# Editing an antibody against a SnoaL-like protein

The target is a SnoaL-like domain-containing protein from a Nitrososphaerota archaeon: MRVQEEERQKILSRVMAVPEAISMKNKSRILKMYDSFNPKFSSFEDVPDYSLVDGSRFRRFIEELSEIKSASIDRQKVRLDFLAKDVALVTGVDDWRIETRGRVSKGRSRFTIIFWRRGTWKVIHEHFTRIPRQKDG

The starting antibody Fv is: VH: EVQLQESGPSLVKPSQTLSLTCSVTGDLMSGVNWNWIRKFPGNKLEYMGYIDDKGTTYYSPSLKSRISITRDTSKNQHYLQLNSVTSEDTATYYCASTSDDLEGAMEYWGQGTTLTVSS VL: DIVMTQSHKFMSTSVGHRVSITCKASQDIRSYLAWYQQKPGQSPKLLIYWATIRKTGVPDRFTGSGSGTDFTLTISNVQSEDLADYFCQQGFTEPYTFGGGTKLEIK

The predicted pose of the binder on its target:
């Protein structure tokens, strides 16, 4: 009865833990939440050149977190749907701010994240799409 | 589900090496850390370290020069070694498991084994 | 190391009452907080993790709350079998650290 609810809460906690681990630059905790050694792992990151990223390139991005001065991510509007017993679809919106080498970038992105339970729940795919900034009005 | 049980001597002399075994039964999934924790007389709990499913270890800084955690995956056993013990190492020793998705919480604990260091 | 403080070493209550056990972290640990129950002669049992998630099989009368540095375990409708030591533990950064415990006594 309560097993499905605990699994839902585990995934939701992980969804919220990813932005926190990024802001703290906790590489090892980020990498434990992603199934990046799985050959099925892929990602569309909200960075140029917007190509599909495999697990090895994703791990390289995480290693480069030390080059960021600061990151803050306000994750909102999170919705979780179980597509199967071991597969969950998560959607939401991020407001983010990243500072690198004296340059500040900020924006808003939609995300789609797929979790697959192969023992524990890990990200197998994520997709970020920038929401264009509206003009001042 | 996972069950853990500690075993080893109940008495060790000062300056000797403490050796404990944690025996694990149940389904061993990836992403599990195998931890050692001890509880001193006076009720204080101290985290000692872990070994993960890849064989990577972490040791608490206060113990780093004296501690070793190893494993034998064919026997589903993990081992704690603590060198040069003193009476201050007298405690109840627990092994415990952490799944990655419990965010550092220890889900399953062994029964504990009490070790006394006495001359 | 992150110091976890439980300001009350002992608390006393009666069956059917409500008690709150507090835990304070020496720095912001977000929600990386777990609560354990240890009954006399037993090993610790995980009650709550991620500050608020109740482990399967733990009665609904146990609830966790808080984030950042201040955390609370609330036991409503206390039962005689709730006689135990209660420990908090942070999982934010290694080495993980525990509070000193709060012993709940039932009159």
């Amino acid at each position: 009865m309560r097993v499905q609810e605990e699994e839902r809460q585990k995934i939701l906690s992980r969804v919220m833990a990813v932005p926190e681990a990024i802001s703290m630059k906790n590489k090892s905790r980020i990498l434990k939440m992603y199934d990046s050694f799985n050959p099925k792992f892929s990602s569309f990151e909200d960075v140029p050149d917007y190509s599909l990223v495999d697990g090895s390139r994703f791990r390289r991005f995480i290693e480069e977190l030390s080059e960021i001065k600061s990151a803050s991510i306000d994750r909102q509007k999170v919705r979780l749907d179980f597509l199967a017993k071991d597969v969950a679809l998560v959607t939401g919106v991020d407001d983010w701010r990243i500072e690198t080498r004296g340059r500040v970038s900020k924006g808003r992105s939609r995300f789609t994240i797929i979790f697959w339970r192969r023992g524990t729940w890990k990200v197998i795919h994520e997709h970020f799409t920038r929401i264009p900034r509206q003009k001042d009005g | 589900e996972v069950q853990l049980q500690e075993s080893g001597p109940s008495l060790v002399k000062p300056s000797q090496t403490l050796s404990l075994t944690c025996s694990v039964t149940g389904d061993l999934m990836s992403g599990v850390n195998w931890n050692w924790i001890r509880k001193f007389p006076g009720n204080k709990l101290e985290y000692m370290g872990y070994i993960d499913d890849k064989g990577t270890t972490y040791y608490s800084p206060s113990l780093k020069s004296r501690i070793s955690i190893t494993r034998d995956t064919s026997k589903n056993q993990h081992y704690l070694q603590l060198n040069s013990v003193t009476s201050e190492d007298t405690a109840t020793y627990y092994c415990a498991s952490t799944s990655d998705d419990l965010e550092g919480a220890m889900e399953y604990w062994g029964q504990g084994t009490t070790l006394t260091v006495s001359s | 190391d992150i110091v976890m403080t439980q300001s009350h070493k002992f608390m006393s209550t009666s069956v059917g009452h409500r008690v709150s056990i507090t835990c304070k972290a020496s720095q912001d640990i977000r929600s990386y907080l777990a609560w354990y129950q240890q009954k006399p002669g037993q090993s610790p049992k995980l009650l709550i993790y991620w500050a608020t998630i109740r482990k399967t099989g733990v009665p609904d009368r146990f609830t966790g709350s808080g984030s950042g540095t201040d955390f609370t375990l609330t036991i409503s409708n206390v039962q005689s079998e709730d006689l135990a030591d209660y420990f908090c533990q942070q999982g934010f950064t290694e080495p993980y650290t525990f509070g000193g415990g709060t012993k709940l006594e039932i009159k």

All structures and binding effects described here come from computation, and none has been measured.

## 1. What does valine do at H:D101?

H:D101→V swaps an acidic side chain in CDR-H3 for a hydrophobic one. (H: and L: mark the heavy and light chains, each numbered sequentially; target residues have no prefix.) The starting antibody has no reliable modelled position on the target, so the aspartate's partners are unknown.

Predicted binding is weaker, and the start remains the parent sequence, the best design so far. The mutant cannot be placed reliably either, leaving no contacts to explain the drop.

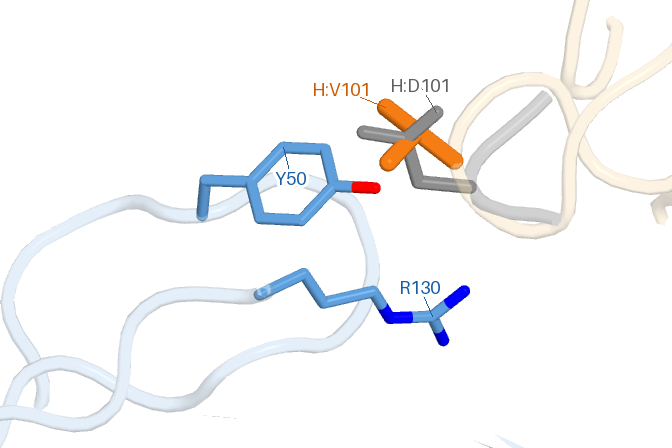
H:D101→V, with the old binder laid onto the new pose, shows the old side chain in gray, the new one in orange and target Y50 and R130 in blue. The close-ups each come from a single predicted structure, whose polar contacts are dashed; the text goes by what most predictions agree on, which may be fewer bonds.

## 2. What if L:G91 gains a side chain?

L:G91→S puts a small polar group in CDR-L3, where the glycine has no assignable contacts.

The mutant comes out behind in the prediction and is dropped. It still has no settled binding position. The loop may need glycine's flexibility, but that is only a guess.

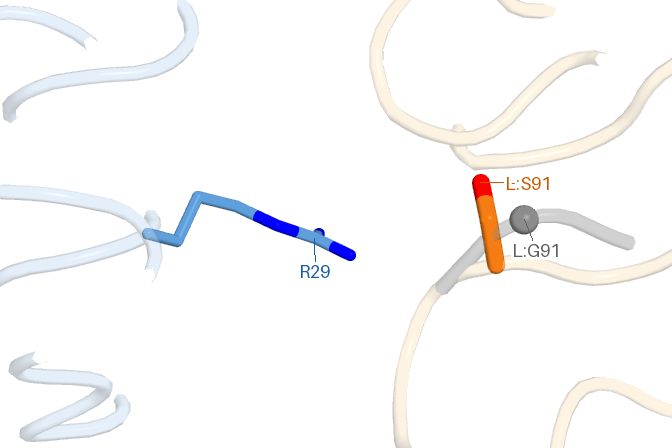
L:G91→S is shown with target R29.

## 3. How does a larger ring fare at L:Y32?

L:Y32→W replaces a CDR-L1 tyrosine, also without known partners, with tryptophan.

This mutant is predicted to bind far better and becomes the parent sequence. The complex now has a defined arrangement, with L:W32 against target helix residues A17, E20, M24 and R29. The broad indole probably covers alanine, methionine and the carbon stems of the charged residues more fully than tyrosine can.

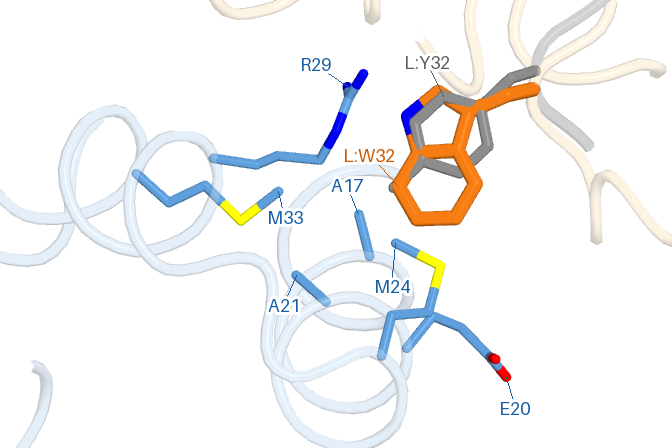
L:Y32→W is shown among target A17, E20, A21, M24, R29 and M33.

## 4. What does an aromatic ring do at H:D100?

H:D100→Y changes a CDR-H3 aspartate that forms a salt bridge with target K122, touches T120 and hydrogen-bonds to R14 through its own backbone.

Predicted affinity is much lower, so the aspartate stays. The antibody loses its defined position, plausibly because tyrosine removes the charge facing K122 and needs more room.

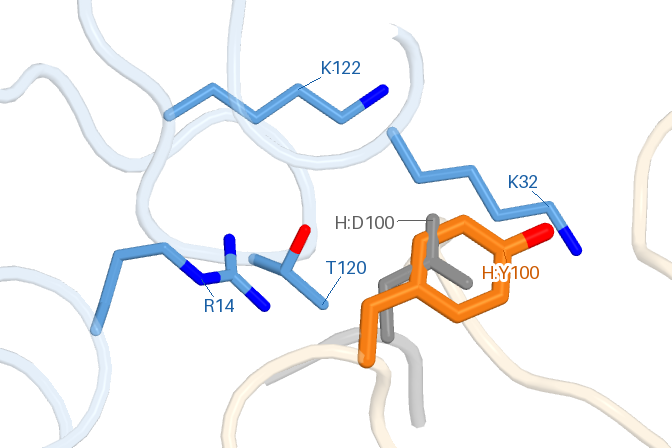
H:D100→Y appears with target R14, K32, T120 and K122.

## 5. What happens when L:I53 loses a carbon?

L:I53→V shortens a CDR-L2 side chain that rests against target Q9.

The edit is expected to enhance affinity and joins the parent sequence. Valine still meets Q9, but other contacts shift. H:D101 gains a hydrogen bond to the backbone of target W121, L:E94 gains a salt bridge with K32, and L:W32 trades M24 for A21. The smaller residue may let the whole antibody settle differently.

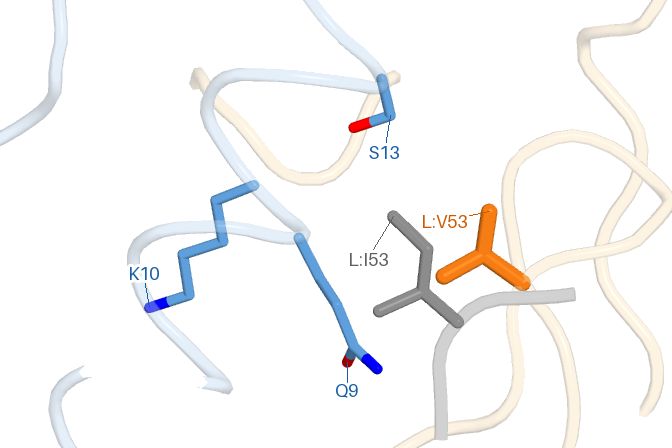
L:I53→V is drawn beside target Q9, K10 and S13.

## 6. What if L:W32 returns to tyrosine?

L:W32→Y restores the original residue, now with L:V53 present. The tryptophan it replaces lies against target E20, A21 and R29.

Predicted binding is far weaker, and tryptophan is retained. Without it the complex again lacks a dependable arrangement, which supports the idea that the larger ring anchors the interface.

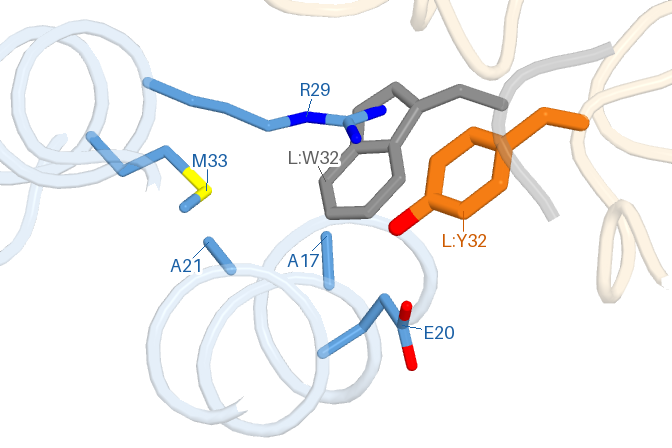
L:W32→Y is shown with target A17, E20, A21, R29 and M33.

## 7. How does glycine compare with H:S30?

H:S30→G removes a CDR-H1 hydroxyl that hydrogen-bonds to the backbone of R118, in a target loop.

The mutant is predicted to bind worse and is set aside. Glycine only grazes G119 and T120, and although H:M29 picks up G119, H:E103 loses A17. The missing hydrogen bond and a floppier loop are likely contributors.

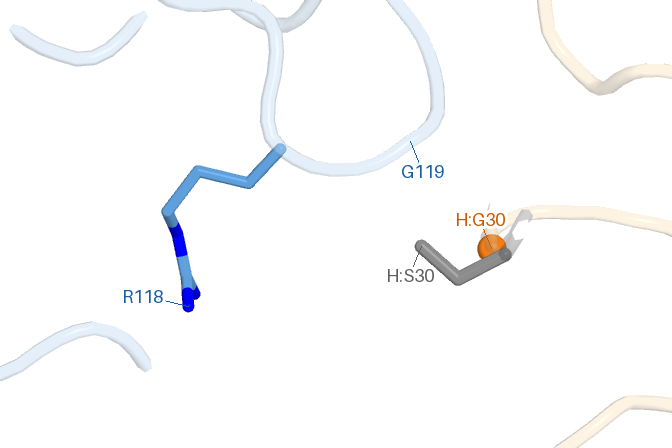
H:S30→G appears beside target R118 and G119.

## 8. What does a positive charge do at L:Y96?

L:Y96→R replaces a CDR-L3 tyrosine that lightly brushes target R29 and K32.

This edit is expected to reduce affinity, so the parent sequence stands. Arginine finds no lasting target partner, and the L:E94 salt bridge with K32 disappears, though L:T56 gains a hydrogen bond to E6. Another positive charge is probably unwelcome near R29 and K32.

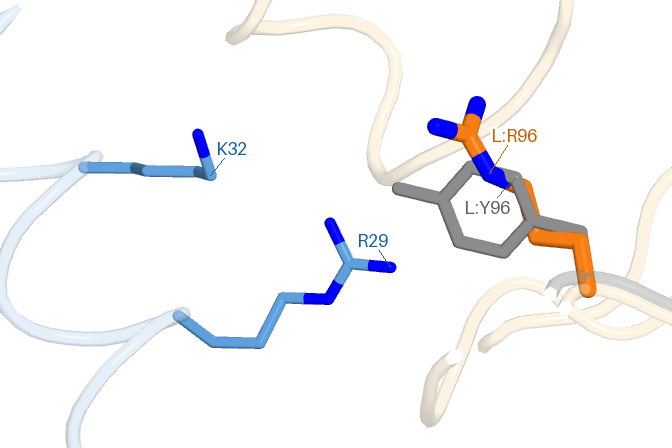
L:Y96→R is drawn with target R29 and K32.

## 9. How does leucine fare at H:D100?

H:D100→L offers a roughly aspartate-shaped but nonpolar side chain at the position that pairs with target K122 and contacts T120 and R14.

The mutant comes out far behind in the prediction and is discarded. Like the tyrosine mutant, it has no clear binding position. Since such different shapes fare alike, losing the carboxylate is a likelier cause than bulk alone.

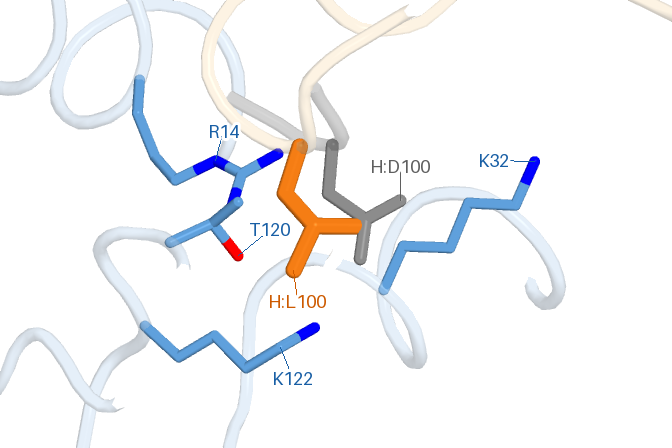
H:D100→L, with the mutant laid onto the earlier design's pose, is shown with target R14, K32, T120 and K122.

## 10. What if L:T56 trades its hydroxyl for a methyl?

L:T56→V keeps the branched shape of a CDR-L2 threonine that only just reaches target E6.

Predicted affinity is essentially unchanged, and the parent sequence keeps threonine. Valine rests against R2 and E6, H:M29 meets G119, and the backbones of H:S30 and target T120 form a hydrogen bond. However, H:D101 now sits near the similarly charged target E7, which may offset those gains.

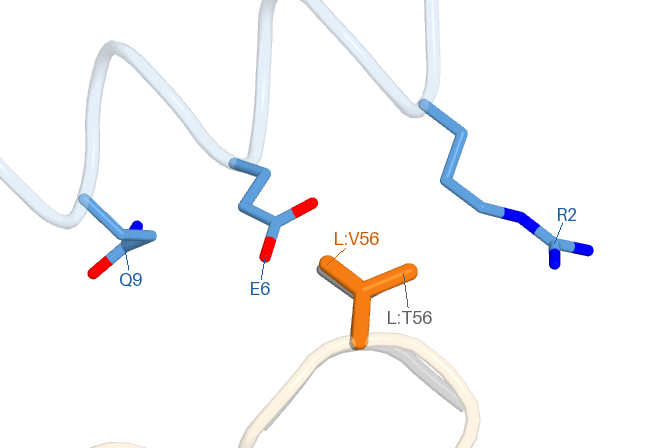
L:T56→V appears with target R2, E6 and Q9.

## 11. What does histidine do at L:Y49?

L:Y49→H shrinks a framework ring that skims target Q9, K10 and S13.

Predicted binding is weaker, so tyrosine stays. Histidine keeps only a faint contact with S13, and L:E94 loses its salt bridge with K32. Meanwhile H:E107 pairs with K10, L:W32 regains M24 and L:T56 hydrogen-bonds to the E6 backbone. These mixed changes give no clear explanation, though the smaller ring may cover the helix less well.

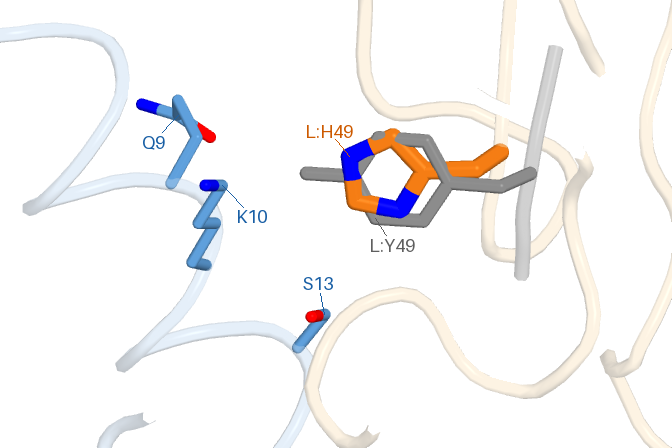
L:Y49→H is shown alongside target Q9, K10 and S13.

## 12. How does isoleucine compare with H:L102?

H:L102→I moves the branch point of a CDR-H3 side chain that leans on target K10.

The mutant is predicted to bind far worse and is not kept. Isoleucine merely brushes K10 and R14. The H:E103 salt bridge with R14 is lost, as are the H:S30 bond to R118 and the H:D100 contact with T120, while H:M29 gains packing with G119 and H:E103 with R29. Branching next to the backbone may reshape the loop and displace its acidic residues.

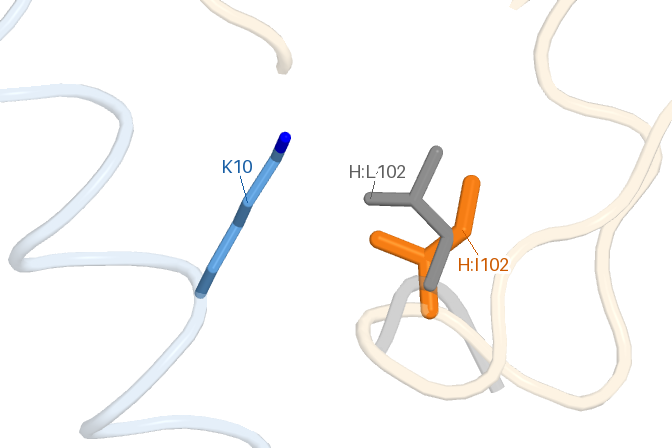
H:L102→I is drawn next to target K10.

## 13. What happens with a shorter acid at H:E103?

H:E103→D trims a CDR-H3 glutamate that forms salt bridges with target R14 and R29 and touches A17.

Predicted binding is stronger, and the edit enters the parent sequence. Aspartate keeps the salt bridges but leaves A17. H:D101 gains a salt bridge with K10, H:D100 reaches K32 and H:M29 meets G119. In exchange, H:D100 gives up R14 and T120, and H:L102 leaves K10. The shorter side chain may draw the loop into a better match with the target's positive charges.

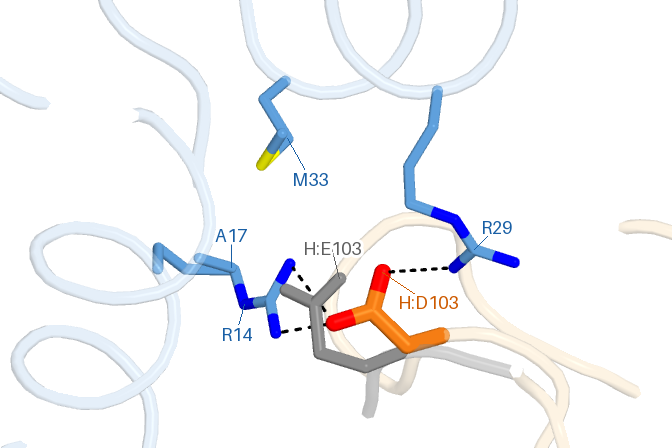
H:E103→D appears among target R14, A17, R29 and M33.

## 14. What does proline do at H:D101?

H:D101→P puts a rigid ring into CDR-H3. The aspartate pairs with target K10, touches T120 and hydrogen-bonds to the W121 backbone, while its own backbone bonds to R14.

Predicted affinity is far lower, and the edit is rejected. The mutant cannot be placed with confidence. Proline, like valine earlier, lacks the carboxylate, which probably matters here, and it may also distort the loop.

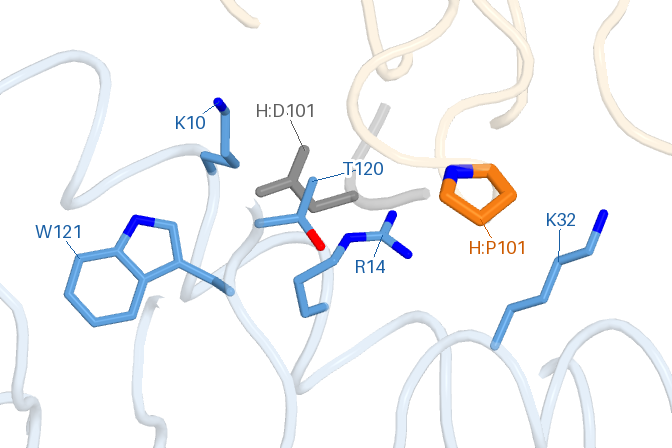
H:D101→P, with the mutant laid onto the earlier design's pose, is shown with target K10, R14, K32, T120 and W121.

## What does this target want from a binder?

The best design carries L:Y32→W, L:I53→V and H:E103→D, and is predicted to bind far better than the start: VH: EVQLQESGPSLVKPSQTLSLTCSVTGDLMSGVNWNWIRKFPGNKLEYMGYIDDKGTTYYSPSLKSRISITRDTSKNQHYLQLNSVTSEDTATYYCASTSDDLDGAMEYWGQGTTLTVSS VL: DIVMTQSHKFMSTSVGHRVSITCKASQDIRSWLAWYQQKPGQSPKLLIYWATVRKTGVPDRFTGSGSGTDFTLTISNVQSEDLADYFCQQGFTEPYTFGGGTKLEIK

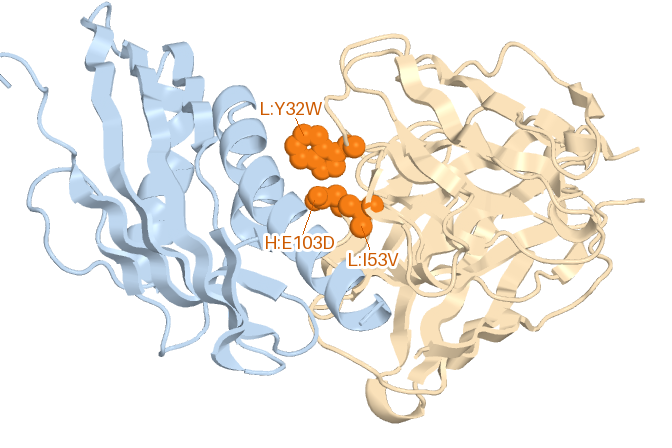
The final complex shows the target in pale blue and the binder in pale orange, with side chains that differ from the start as orange spheres.

The predictions favor a large aromatic anchor, L:W32, on the helical patch of A17, E20, M24 and R29. Around it, L:W50 covers S13, M16 and A17, L:F92 meets M24 and L:R30 pairs with E20, while L:K55 pairs with E6 farther along. Those supporting positions are untested by edits.

They also favor an acidic CDR-H3, with H:D100 facing K122, H:D101 facing K10, and H:D103 bridging R14 and R29. Fine shape counts too: aspartate is preferred to glutamate at H:103, leucine to isoleucine at H:102, and valine to isoleucine at L:53. Threonine and valine do about equally well at L:56.

The predictions argue most strongly against tyrosine at L:32, isoleucine at H:102 and uncharged replacements for H:D100 or H:D101. They also discourage arginine at L:96, near the target's own positive charges, and favor leaving H:S30, L:Y49 and L:G91 as they are.